User: The target is a bacterial acetyltransferase: MGKKLISTGSDFETKMAYSRAVVQDNWVFVSGTTGYNYDDMSISDDVVTQTEQCLINIKNTLERAEAELSDVVRVTYILPNGSDFEKCFPILRKYFGEAKPAATMIIAGLADEKMKIEIQVTALKSQNK

The starting nanobody, numbered sequentially, is: QVQLVESGGGLVQAGGSLRLSCAVSGRTDNIIGVGWFRQAPGKEREFVATIAWKGGRALYADSVKGRFTISRDTAKNMVFLQMNSLKIEDTALYYCAVLQSEGFLRYDNPEFYDYWGQGTQVTVSS

Modelled complex:
Amino acid sequence: MGKKLISTGSDFETKMAYSRAVVQDNWVFVSGTTGYNYDDMSISDDVVTQTEQCLINIKNTLERAEAELSDVVRVTYILPNGSDFEKCFPILRKYFGEAKPAATMIIAGLADEKMKIEIQVTALKSQNK
Amino acid sequence: QVQLVESGGGLVQAGGSLRLSCAVSGRTDNIIGVGWFRQAPGKEREFVATIAWKGGRALYADSVKGRFTISRDTAKNMVFLQMNSLKIEDTALYYCAVLQSEGFLRYDNPEFYDYWGQGTQVTVSS
């Protein structure tokens, strides 16, 4: 079978020509994800709280693709302030301690000044347990 | 597809109150928020208020804080805007709109709202 797009149905995804995630065979490519809480339309001013919310949002997206955080094999962390990254290590261990994905961290600006971290992941689903 | 129908607009004297309603129908399972925007003749559409669909957190433009209250009834798929202490400058066509995007969450920017109603007129007289 071919490519499956995970979408929110938003016209914004059409305008930017992107998907929340793309599933190709057993691969899941999740778009950059920030620490917004979409249940409240809020974002914390604390980077550790943003990181945990970001990983929760990623987990929810992966579930829609029938994948889990333990399936993540590649992760990229994007932070405007590099000194914030070390603060996130306990949360990274909590969510990625088992998966231990290949990782990149970069220092770069994000689309909104409130965003202190953005994370993108790639997962490879197991055909069986 | 989502359809939105506003009601409750009308003519009111300054200092008065109105309650606007927005009925939301169609595919509602991925709504993040429902907001109100307004547009006066010759002006751009401006943010009034929005409410998080699941959590119920309300967010307001500074110009209406303390005077307007947004609420929702998720069982009936309704959103309400209670407008108190109305001023002449509140005169506008009021639109409700649905936000579904999980990308850039810019709840006060109309470009990020995906579906719009046709509007209900609010006219505040002196």
């Amino acid at each position: 079978m071919g490519k499956k797009l995970i979408s929110t149905g938003s016209d914004f995804e059409t305008k930017m020509a992107y998907s929340r995630a793309v599933v190709q065979d057993n691969w899941v490519f999740v778009s950059g994800t920030t620490g917004y809480n979409y249940d409240d339309m809020s974002i914390s001013d604390d980077v550790v709280t943003q990181t945990e919310q970001c990983l929760i949002n990623i987990k929810n997206t992966l579930e829609r693709a029938e994948a889990e955080l333990s399936d993540v094999v590649r992760v990229t962390y994007i932070l405007p302030n590099g000194s914030d990254f070390e603060k996130c290590f306990p949360i990274l261990r909590k969510y990625f301690g088992e998966a231990k994905p290949a990782a990149t961290m970069i220092i770069a600006g994000l689309a909104d000044e409130k965003m202190k971290i953005e994370i993108q992941v790639t997962a490879l689903k197991s055909q069986n347990k | 597809q989502v359809q939105l129908v506003e009601s409750g607009g009308g003519l009111v004297q300054a200092g008065g109150s109105l309650r606007l309603s927005c009925a939301v129908s169609g595919r509602t399972d991925n709504i993040i928020g429902v907001g109100w925007f307004r547009q006066a003749p010759g002006k751009e559409r401006e943010f009034v208020a929005t409410i998080a669909w699941k959590g119920g957190r309300a967010l307001y433009a500074d110009s209406v804080k303390g005077r307007f209250t947004i609420s929702r009834d998720t069982a009936k798929n309704m959103v309400f805007l209670q407008m108190n202490s109305l001023k002449i400058e509140d005169t506008a066509l009021y639109y409700c709109a649905v936000l579904q995007s999980e990308g850039f969450l810019r709840y006060d920017n109309p470009e990020f709202y995906d579906y719009w109603g046709q509007g209900t007129q609010v006219t505040v007289s002196s």

All structures and binding effects here come from computational prediction, not measurement.

Give a verdict on R57->V with D114->Y: tighter, looser, or the same binding?

Advisor: Far looser, by prediction, so the parent sequence stays. Binder R57 originally hydrogen-bonds to the backbone of target M41, and binder D114 to target S10 and the D11 and F12 backbone. The mutations may break these bonds, but the variant cannot be placed reliably.

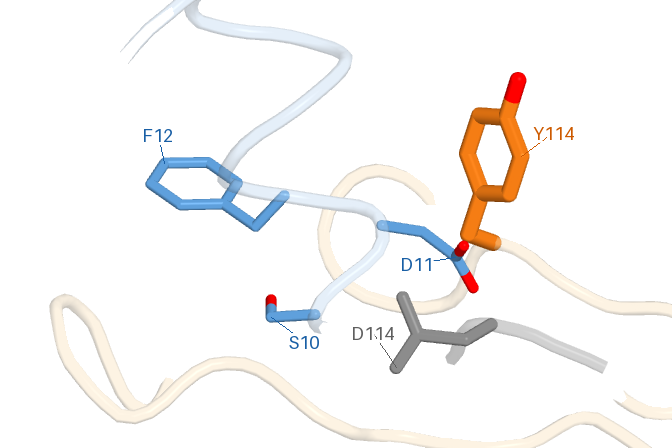
D114->Y beside target S10, D11 and F12, with the old side chain gray, the new orange and target residues blue. In every panel, a dashed line is a polar contact in that particular model; a bond that most other predictions lack is treated as absent in the text.

User: Does S101->N with Y107->P bring about stronger binding than the parent sequence's?

Advisor: Yes, stronger binding is predicted, and both mutations carry forward. The old CDR3 residues only graze the target, whereas N101 rests against target F12 and P107 against target M41. Binder E102 also gains a salt bridge to target R20. Either mutation could be responsible.

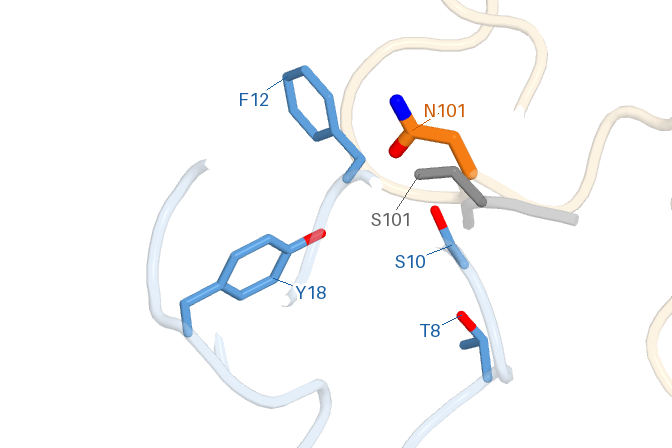
S101->N near target T8, S10, F12 and Y18.

User: Say whether L105->I with R106->P hurts or helps binding.

Advisor: It hurts predicted binding badly and is dropped. Binder L105 lies against target Y36, Y38 and M41, while binder R106 forms a salt bridge with target D112. The variant has no dependable pose; proline removes the charge and may distort the loop.

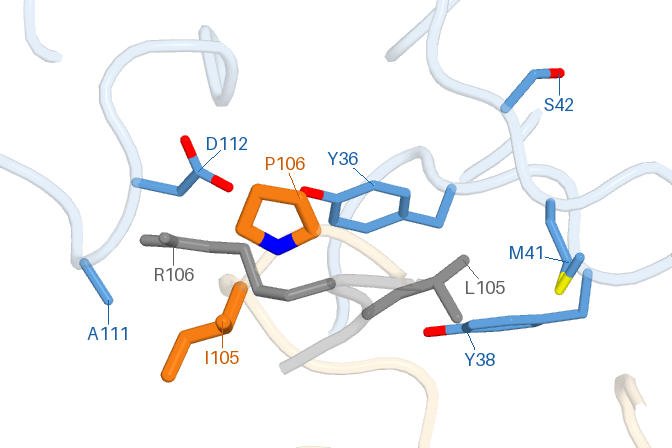
L105->I and R106->P overlaid on the parent's pose, near target Y36, Y38, M41 and D112.

User: What are L99->S, Q100->F, F104->W and L105->V likely to do to binding?

Advisor: Likely enhance it, so all four join the parent sequence. W104 keeps phenylalanine's contacts with target F12, M16 and A111, reaches Y18 and G32, and hydrogen-bonds to E118, plausibly through its ring NH. F100 adds a backbone bond to target T8, V105 shifts to target F12, and position 99 still makes no steady contact. No single mutation can be credited.

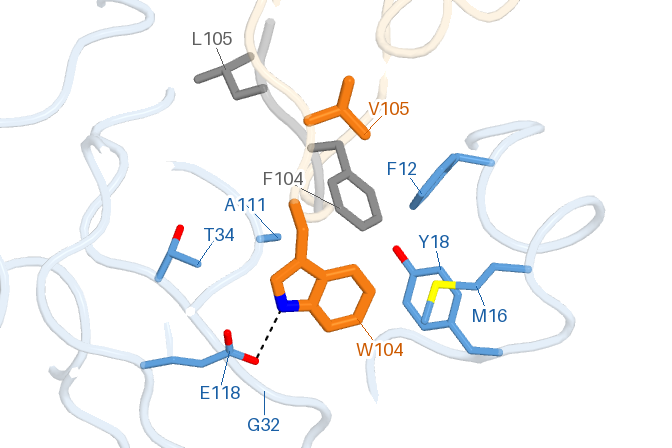
F104->W and L105->V near target F12, M16, Y18 and E118.

User: Would G33->D, N101->G, G103->K and R106->V hurt the binder's grip?

Advisor: Yes, they are expected to weaken it greatly, and none is kept. In the parent, G103 makes a backbone hydrogen bond to target Y38, and R106 pairs with target D112. Replacing glycines may crowd the loops, though the new pose is too uncertain to tell.

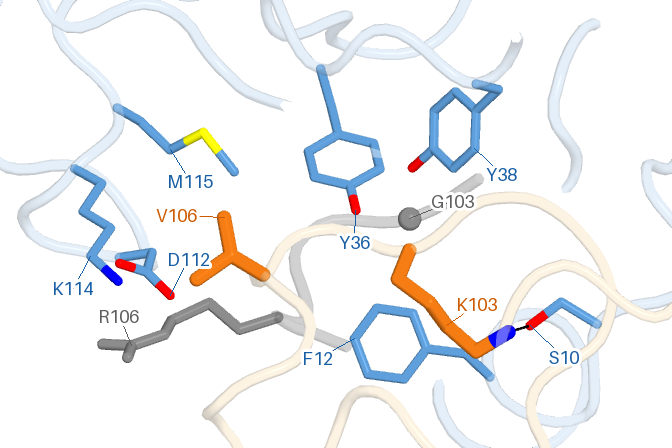
R106->V and G103->K near target F12, Y38 and D112.

User: Tighter, looser or the same with L59->Y and R106->A?

Advisor: Tighter in the prediction, making this the parent sequence. In CDR2, L59 only brushes target M41, but Y59 packs against it and hydrogen-bonds to the target backbone at D40 and M41. That may outweigh the salt bridge to target D112 that A106 gives up.

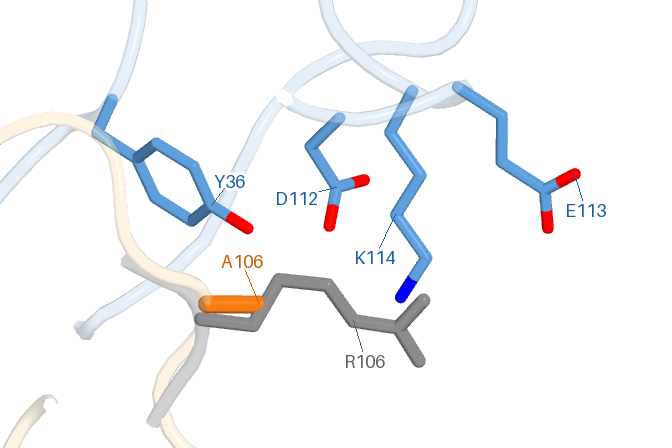
R106->A near target Y36, D112, E113 and K114.

User: Does I32->F with I51->V strengthen binding?

Advisor: No, predicted binding weakens sharply, and the parent stands. In CDR1, I32 touches target Y38 and M41, while F32 keeps only Y38, perhaps because the flat ring fits less well. Binder position 51 hardly reaches the target either way.

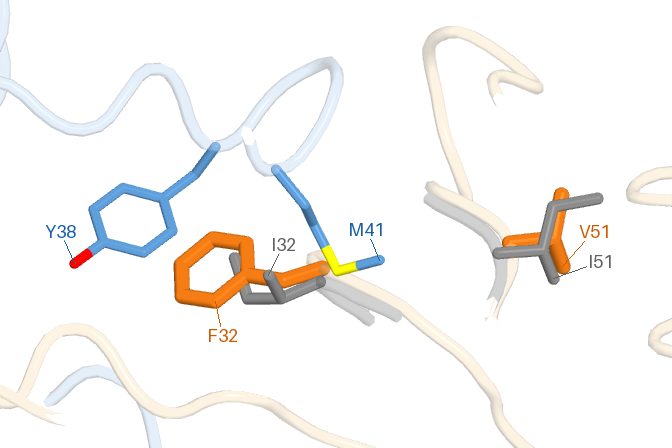
I32->F and I51->V near target Y38 and M41.

User: Do Y59->L, E102->P, A106->R and P107->F hurt or help?

Advisor: They hurt computed binding severely and are discarded. L59 lacks tyrosine's hydrogen bonds, F107 largely loses proline's packing against target Y36 and M41, and R106 sits near the like charge of target K114. P102 preserves glutamate's contacts, but neighboring G103 loses its bond to target Y38.

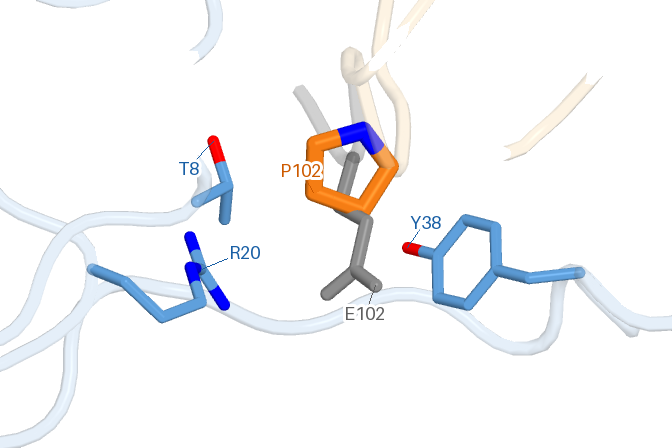
E102->P near target T8, R20 and Y38.

User: What's N101->T with A106->I likely to do to binding?

Advisor: Likely diminish it greatly, so neither stays. T101 adds a hydrogen bond to target S10, and I106 contacts target D112 more than alanine does. However, binder E102 loses its backbone bond to target Y38, and binder W104 its bond to target E118, which may cost more.

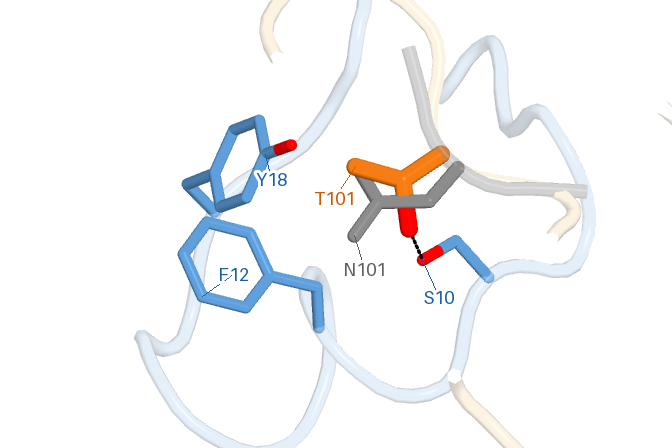
N101->T near target S10, F12 and Y18.

User: Would E102->F, W104->K, P107->W and D114->L hurt the grip?

Advisor: Yes, modelled binding is much weaker, and the parent remains. K104 forms a salt bridge with target E118 but sacrifices tryptophan's packing against target F12, M16 and Y18. L114 cannot make aspartate's hydrogen bonds. New bonds from F102 and W107 apparently do not compensate.

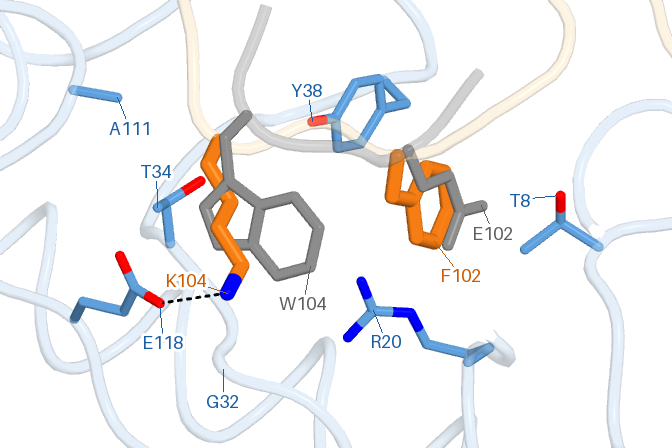
W104->K and E102->F near target R20, Y38, A111 and E118.

User: What is the verdict on Y59->I with G103->V?

Advisor: Much looser predicted binding, so both are dropped. I59 loses the bonds to the target's D40 and M41 backbone. V103 trades glycine's bond to target Y38 for contact with F12 and Y18, while binder W104 loses its bond to target E118. The added side chain may displace the loop.

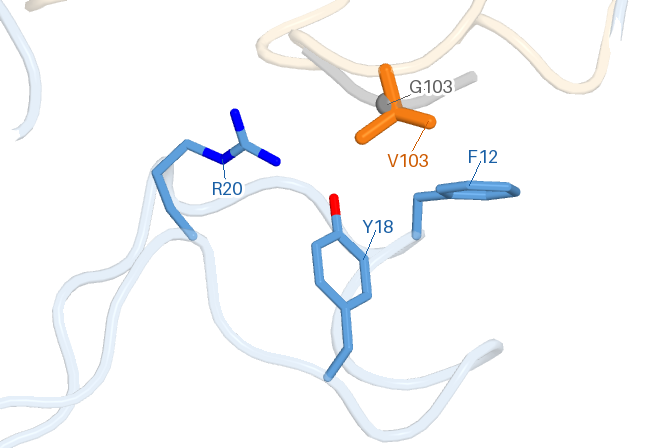
G103->V near target F12, Y18 and R20.

User: Do A52->N, K54->R, E102->Y and A106->K give stronger binding?

Advisor: No, expected binding falls steeply, leaving the parent unchanged. There, A52 sits against target D40 and M41, K54 pairs with target D39, and E102 contacts target T8 and Y38. Larger residues might not fit, but without a trustworthy pose the cause is unclear.

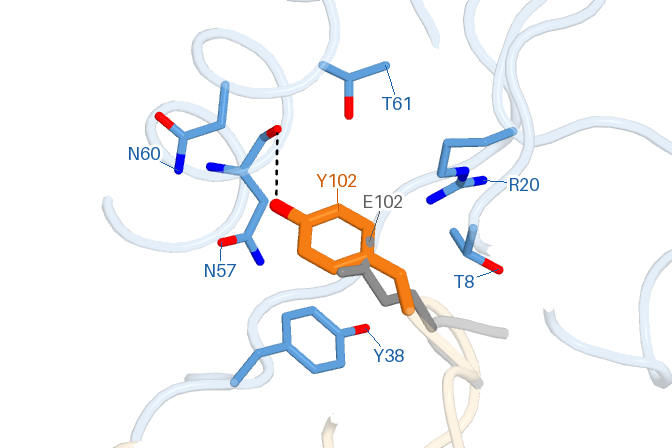
E102->Y near target T8, R20 and Y38.

User: Say whether N101->Y with F112->Y hurts or helps.

Advisor: It helps predicted binding, and both carry forward. Like their predecessors, Y101 contacts target F12 and Y112 target M41. Elsewhere, binder R27 gains a bond to target S7, F100 meets target G9, and E102 bonds to target R20, although W104 leaves target F12, M16 and Y18. The benefit may therefore be indirect.

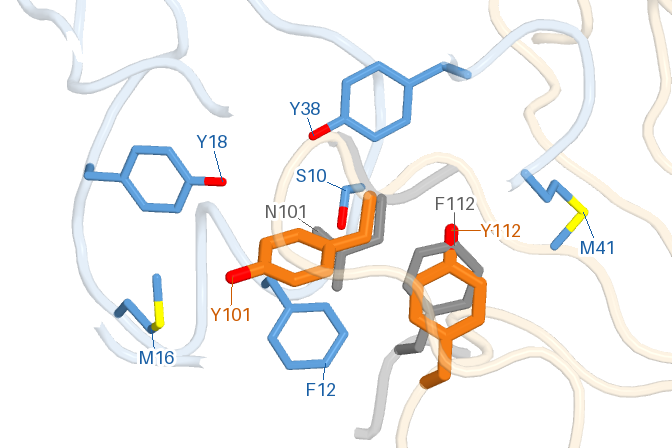
N101->Y and F112->Y near target F12, Y18 and M41.

User: What are Y59->L and Y101->N likely to do to binding?

Advisor: Likely diminish it a great deal, so both tyrosines stay. L59 loses hold of target D40 and M41. N101 still touches target F12, but binder R27 and F100 lose contacts at target S7 and G9.

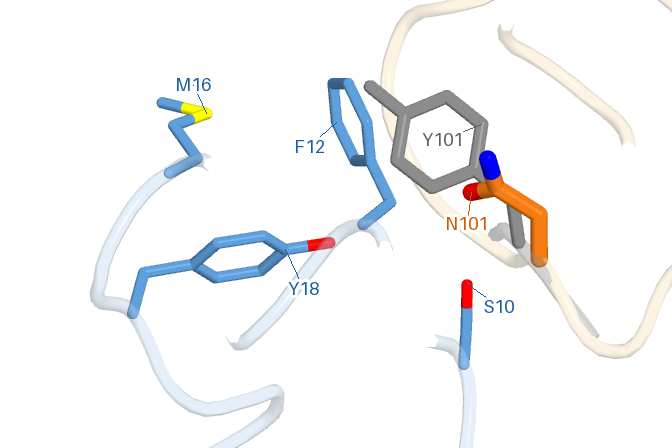
Y101->N near target S10, F12, M16 and Y18.

User: Would Y101->N with V105->P hurt the grip?

Advisor: Yes, the predicted grip is far weaker, and neither is kept. N101 retains target F12, and P105 retains target Y36, Y38 and M41. The same target S7 and G9 contacts vanish as in the previous step, suggesting that binder Y101 supports them, though neither step isolates it.

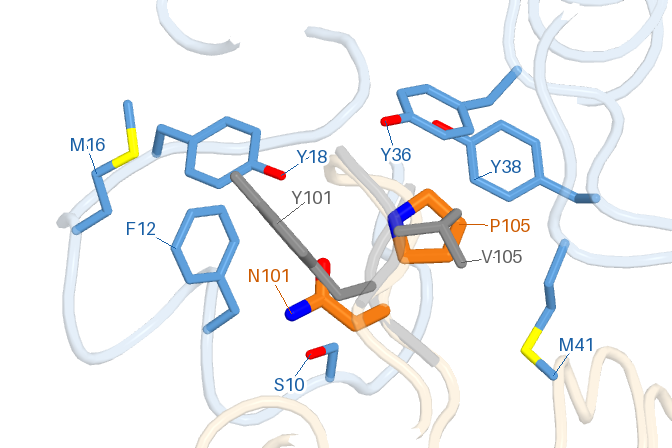
V105->P and Y101->N near target F12, Y36, Y38 and M41.

User: Tighter, looser or the same with G103->R and Y113->G?

Advisor: Far looser, as modelled, so the parent holds. R103 meets target F12 but loses glycine's bond to target Y38, and several CDR2 contacts disappear. Binder Y113 scarcely touches the target, so its removal may matter through loop shape.

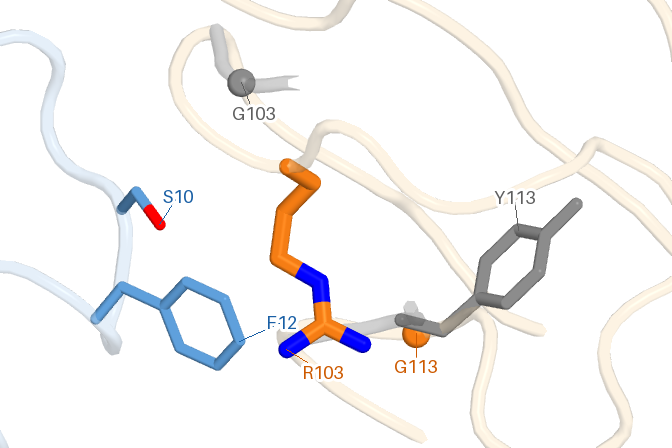
G103->R and Y113->G near target S10 and F12, with the parent overlaid on the new pose.

User: Which design is best overall?

Advisor: The one from the N101->Y and F112->Y step, which has a confidently modelled interface and far better predicted binding than the start: QVQLVESGGGLVQAGGSLRLSCAVSGRTDNIIGVGWFRQAPGKEREFVATIAWKGGRAYYADSVKGRFTISRDTAKNMVFLQMNSLKIEDTALYYCAVSFYEGWVAPDNPEYYDYWGQGTQVTVSS

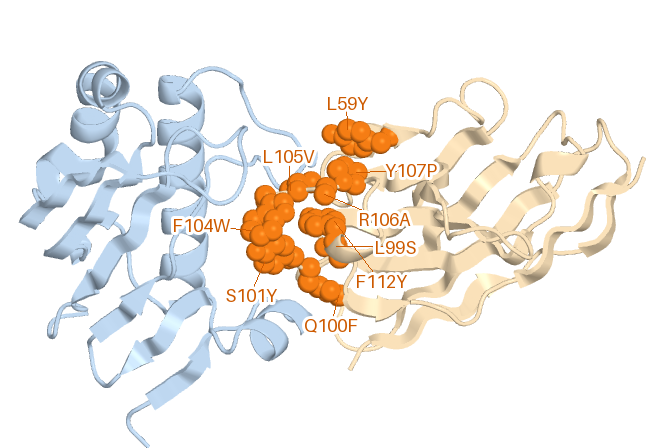
The final complex, target pale blue and binder pale orange, with side chains that differ from the start as orange spheres.

User: What does this target want from a binder?

Advisor: The predictions favor hydrophobic packing and backbone hydrogen bonds along two target stretches. Around target Y36 to M41, that means compact binder residues such as I32, A52, V105 and P107, glycine at 103, and Y59, which both packs and hydrogen-bonds. Along target S7 to F12, they favor the binder's aromatic F100 and Y101, with hydrogen bonds from R27 and D114. Binder position 104 appears to suit a large aromatic, though its partners vary, ending as target Y36, A111 and D112.

They disfavor side chains at binder position 103 and replacement of Y59, E102 or D114, and a new salt bridge does not guarantee improvement. Because every step combines mutations, these individual preferences remain inferences.